The target is the toxin CcdB from Caulobacteraceae.

Target sequence: MIRQYDVFNNPGASTRAKVPYVVVLQSHLFEALPTVVIAPLMRLEQSARASKVLVEVEFAGEGLVVNAAFLSHIEHRELGRSRGSLAAYEDDIRRAIDRLFTGF

Starting binder: SGDEPLPMTEEGLQLAGKVAAELLRSPKYPGLFDKFYAGDPSSEEEFKELWKDVRAEVWKRLKERAQ

All structures and binding effects here are computed rather than measured, and may be mistaken.

Following Y37->K, the binder is predicted to bind far less tightly than the starting design, our first baseline. Binder Y37, in helix 2, rests against target K18, R43 and L44 and hydrogen-bonds to the R43 backbone. The mutant cannot be placed reliably, so its contacts are unknown, but lysine removes a broad ring and would bring positive charge toward two basic residues. Tyrosine stays.

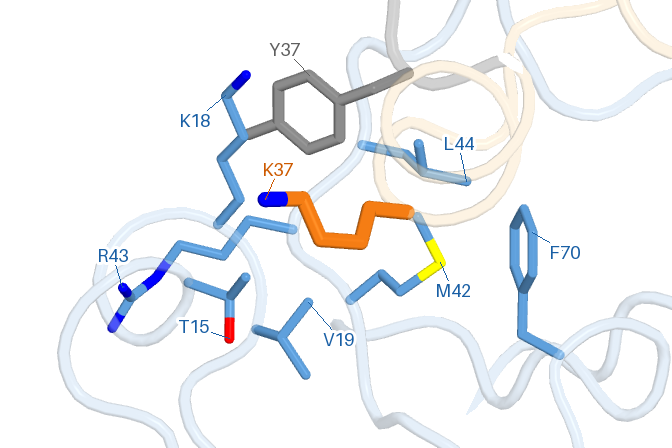
Y37->K laid onto the baseline pose near target K18, R43 and L44, with the old side chain gray, the new one orange and target residues blue. These views use one predicted model apiece and draw its polar contacts as dashes; the text follows the consensus of the predictions, so the two can differ.

The predicted interface for W51->V is much worse than the baseline's. From helix 3, binder W51 lies against target A69, L71, L100 and F101 and hydrogen-bonds to the A69 backbone. No trustworthy arrangement emerges with valine, which is probably too short to span this hydrophobic patch and has no side-chain donor. Tryptophan is retained.

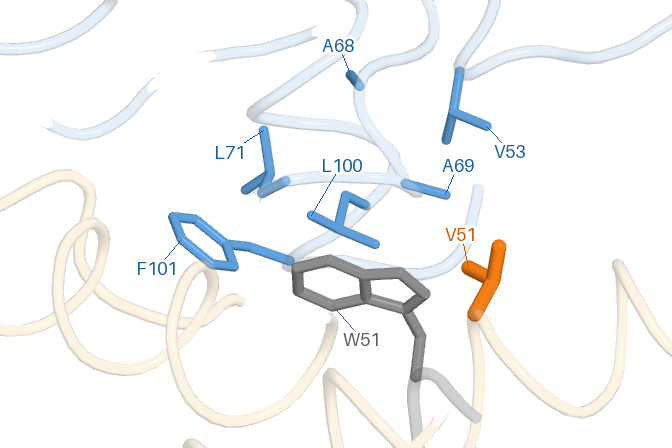
W51->V beside target A69, L71, L100 and F101.

For M8->P, the computed affinity improves. Binder M8, in the loop before helix 1, contacts target I97 and F101. Proline only grazes F101, and binder L13 loses target L25, so the contacts do not explain the gain. Proline restricts backbone rotation and may steady the loop. This mutant becomes the baseline.

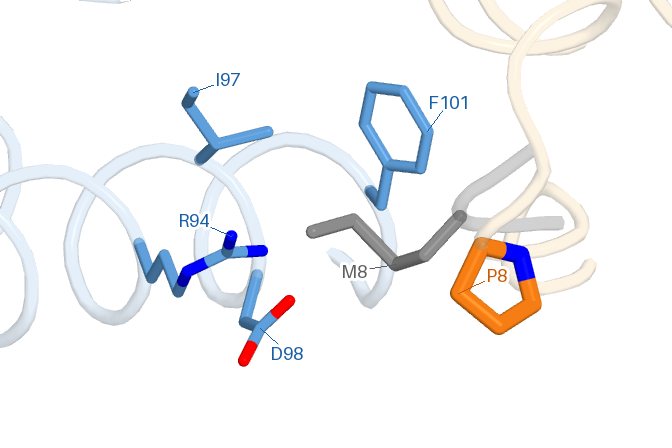
M8->P near target I97 and F101.

When V19->A is applied to the binder, binding is expected to strengthen. Neither side chain at this helix 1 position holds a steady contact with the target. Elsewhere, the backbone of binder F36 gains a hydrogen bond to target R49 and binder Y37 reaches target M42, while binder K48 and W51 leave target F104. The benefit seems indirect, perhaps from the helices settling differently around a smaller residue. A19 is carried forward.

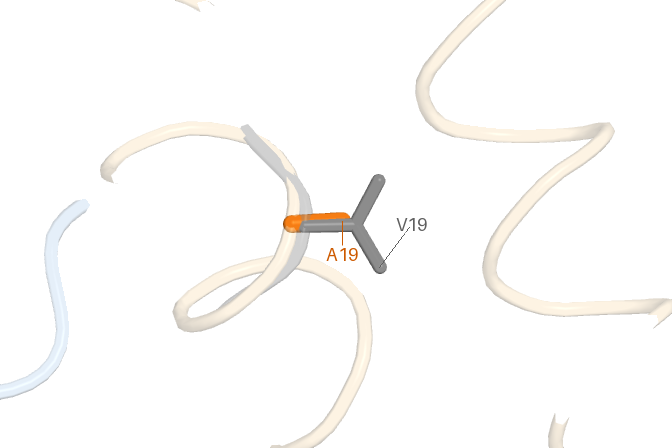
Binder V19->A, with no target residue close enough to be drawn.

Y37->K, tried on this new baseline, is modelled to engage the target far less strongly. This time there is a pose to read: lysine touches target K18 and M42 but gives up R43, L44 and the hydrogen bonds to R43 and R49. Binder F33 and D34 also lose target K18, and binder F36 its bond to target R49. The tyrosine appears to organize its neighbours, and it is kept.

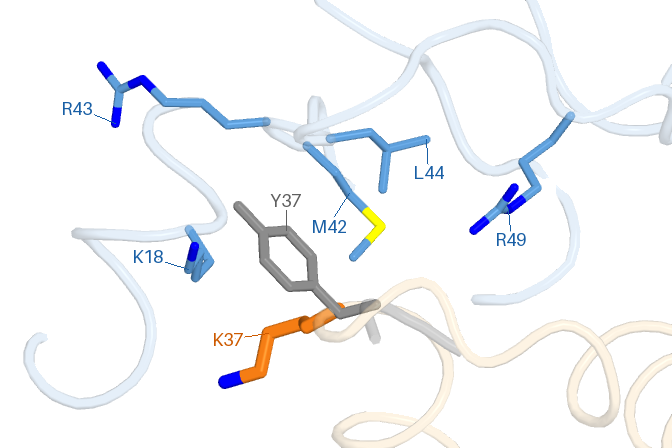
Y37->K among target K18, M42, R43, L44 and R49.

Following L6->F, the binder is predicted to hold the target much less tightly. Binder L6, in the opening loop, meets target F101 through both packing and a backbone-to-backbone hydrogen bond. The mutant has no dependable pose. Although phenylalanine is also hydrophobic, its rigid ring may not fit while the two backbones stay paired. Leucine remains.

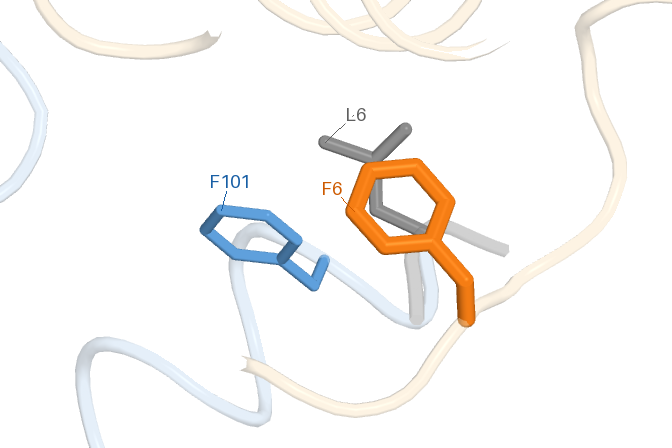
L6->F next to target F101.

The modelled interface for A38->N is about as good as the baseline's. Binder A38, in helix 2, only brushes target R49, and asparagine finds no lasting partner. Binder Y37 trades target R43 for E45, and binder F36 loses its bond to target R49, with little apparent net cost. The substitution is not adopted.

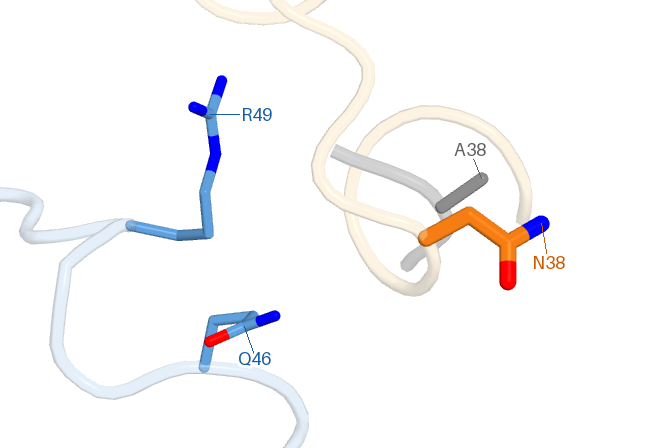
A38->N near target Q46 and R49.

For F33->M, predicted affinity declines sharply. Binder F33, in helix 2, sits among target K18, V19, M42 and F70, whereas methionine keeps only F70. The salt bridge from binder D34 to target K18 goes too, as do hydrogen bonds from binder F36 and Y37 to target R49 and R43. A flexible hydrophobic chain apparently cannot replace the ring's flat surface, so F33 stays.

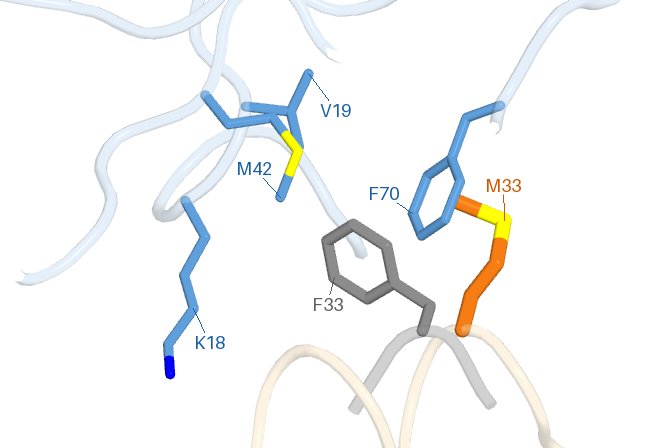
F33->M among target K18, V19, M42 and F70.

When F33->K is applied, binding is expected to weaken greatly. The mutant cannot be positioned with confidence. Like methionine, lysine lacks the ring that covers target V19, M42 and F70, and it would also put a charge on that nonpolar surface, close to target K18. The baseline stands.

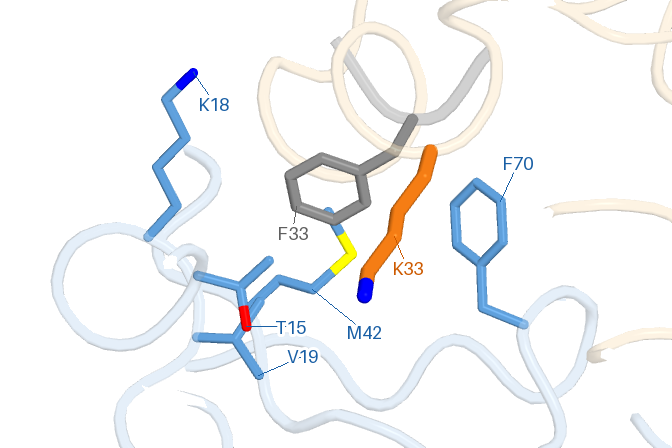
F33->K laid onto the baseline pose, with target K18, V19, M42 and F70.

The G17->Q mutant is predicted to engage the target far less strongly than the baseline. Binder G17, in helix 1, skims target V37, L71, S72 and H73. Glutamine yields no reliable complex and is dropped. When even glycine is within reach of the target, there is probably little room for a long side chain.

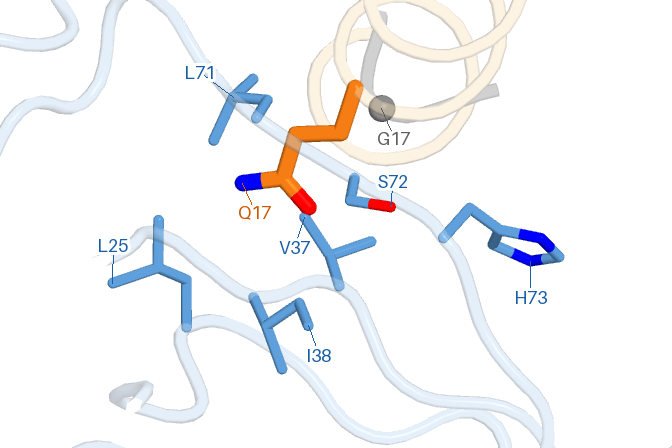
G17->Q laid onto the baseline pose, with target V37, L71, S72 and H73.

Following Q14->P, the computed binding is much weaker. Binder Q14 lies against target H28 and hydrogen-bonds to E31. Proline keeps H28 and adds V37 but loses that bond. Binder E10 also stops packing against target Q26, while binder K48 and W51 regain target F104. Unlike position 8, this site is within helix 1, which proline, lacking a backbone NH, may distort. Glutamine is retained.

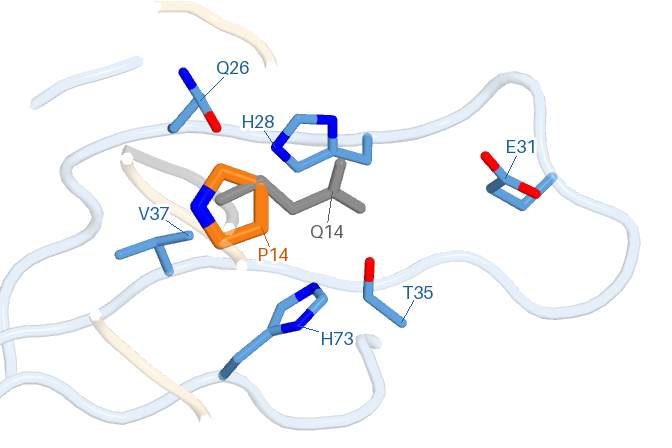
Q14->P near target H28, E31 and V37.

The predicted interface for E10->D/D34->E is roughly equal to the baseline's. In helix 1, the shorter D10 keeps a backbone hydrogen bond to target Q26 but no longer packs against Q26 or H28. In helix 2, the longer E34 loses the salt bridge to target K18. Those contacts seem dispensable, although the substitutions are not tested separately. Neither is kept.

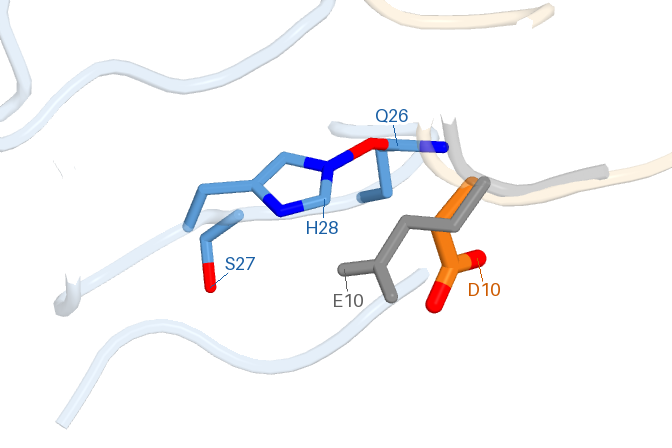
E10->D beside target Q26, S27 and H28.

For R55->Q, modelled affinity falls steeply. Binder R55, in helix 3, hydrogen-bonds to the backbone of target L100 and leans on F101, while glutamine makes no stable contact. Binder W51 also loses target F101 and binder F36 its bond to target R49, though binder F47 picks up target F104. Arginine's reach probably helps secure the target's C-terminal end, and R55 stays.

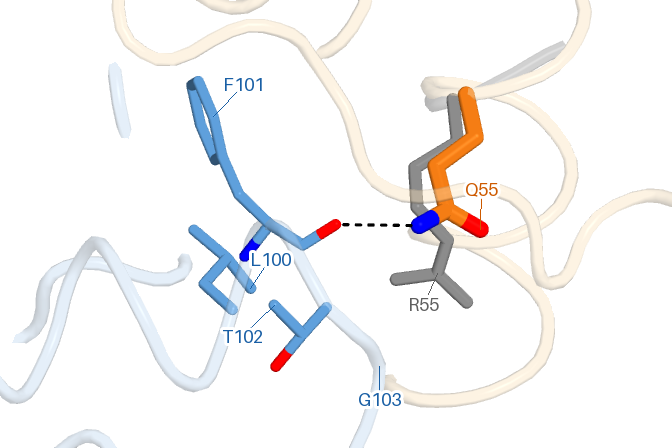
R55->Q near target L100, F101, T102 and G103.

When G12->A/G17->A is applied, binding is expected to strengthen. Both helix 1 glycines only graze the target, whereas A12 packs against target F101 and A17 against target V37 and S72. Binder E10 shifts from target Q26 to S27 and F30, and binder L13 also leaves Q26. Methyl groups plausibly fill small gaps, including one too tight for glutamine at 17, and alanine favors a helix more than glycine does. Neither substitution can be credited alone, and both enter the baseline.

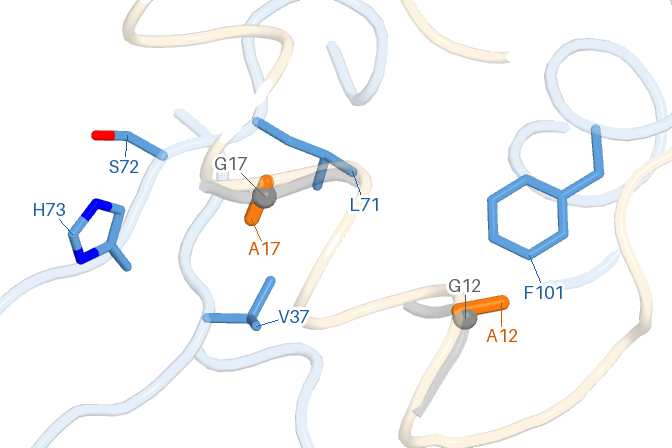
G12->A/G17->A with target V37, L71, S72, H73 and F101.

On this baseline, Y37->K is predicted to engage the target less strongly. Lysine again touches target K18 and M42 and loses R43 and L44. Binder F33 and D34 let go of target K18, and binder L32 of target F70, while binder F36 gains target N67. The penalty is milder than before, perhaps because helix 1 is better seated, but tyrosine stays.

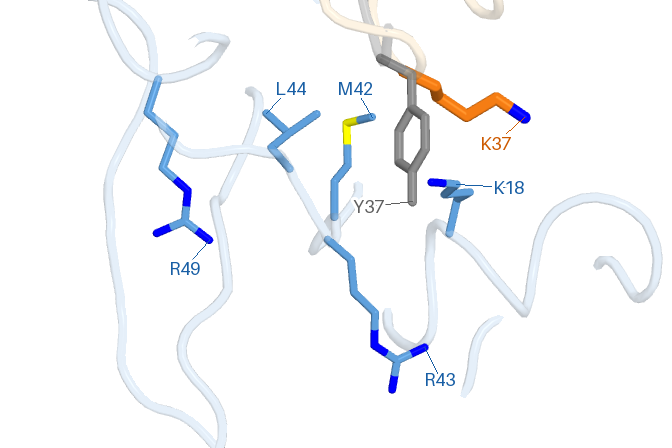
Y37->K beside target K18, M42, R43 and L44.

Following A20->D, the binder is predicted to bind about as tightly as the baseline. Binder A20, in helix 1, lightly touches target A69 and L71. Aspartate packs against target F70 and L71 and hydrogen-bonds to the L71 backbone, while binder E10 returns from target S27 and F30 to Q26. The cost of stripping water from a carboxylate may cancel the new bond. Alanine remains.

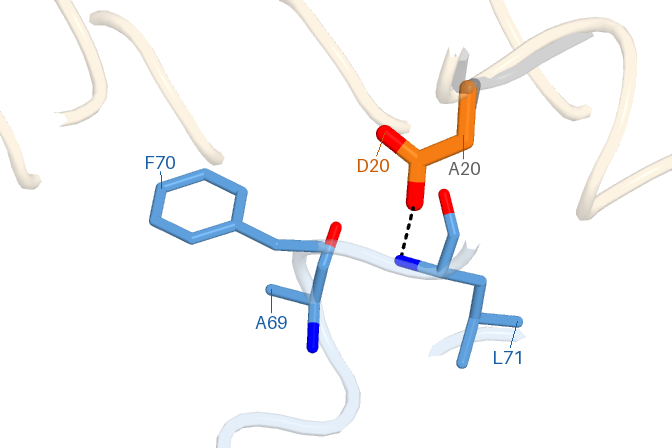
A20->D near target A69, F70 and L71.

The computed interface for Q14->M is about level with the baseline's. By now binder Q14 simply rests on target V37. Methionine touches it only faintly, and binder E10 loses its packing against target S27. This tolerance fits the idea that proline's problem lies in the backbone, though the baselines differ. Methionine is not adopted.

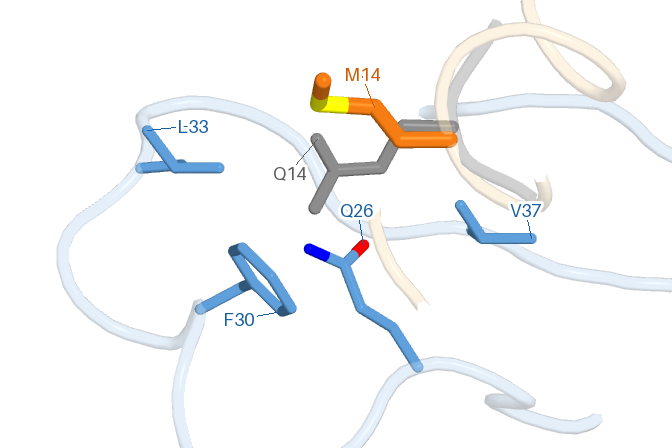
Q14->M near target Q26, F30, L33 and V37.

For F47->I, predicted affinity improves. Binder F47, in helix 3, contacts target A69 and F70, while isoleucine keeps F70 and exchanges A69 for F104. Binder K48 also reaches target F104, and binder F36 gains target N67. The smaller, branched side chain may let the target's C-terminal ring nestle against the helix. I47 is kept.

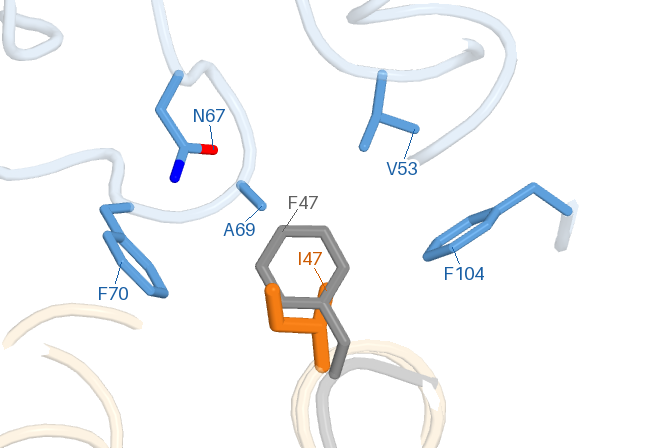
F47->I among target N67, A69, F70 and F104.

The best design overall carries M8->P/G12->A/G17->A/V19->A/F47->I. It has a confidently modelled interface and is predicted to bind far better than the start.

Final binder: SGDEPLPPTEEALQLAAKAAAELLRSPKYPGLFDKFYAGDPSSEEEIKELWKDVRAEVWKRLKERAQ

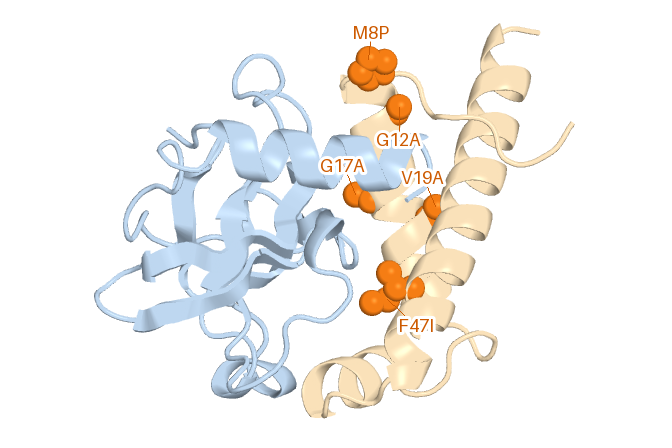
The whole final complex, with the target pale blue, the binder pale orange and side chains that differ from the start as orange spheres.

The predictions favor a binder that covers two largely hydrophobic areas of CcdB. Around target L100 and F101, they favor leucine at binder position 6, tryptophan at 51 and arginine at 55, each combining packing with a hydrogen bond to the target's backbone. Around target K18, M42, L44 and F70, they favor aromatic rings at binder positions 33 and 37, alongside F36, which is never varied.

Elsewhere on the binder, compact residues do well: alanines at 12 and 17 as a pair, alanine at 19, proline in the loop at 8 and isoleucine at 47. The substitutions tried at 10 and 34 together, at 20 and at 38 make little predicted difference, as does methionine at 14. The predictions argue against lysine at 33 or 37, methionine at 33, shorter side chains at 51 or 55, bulky replacements at 6 or 17, and proline within helix 1 at 14.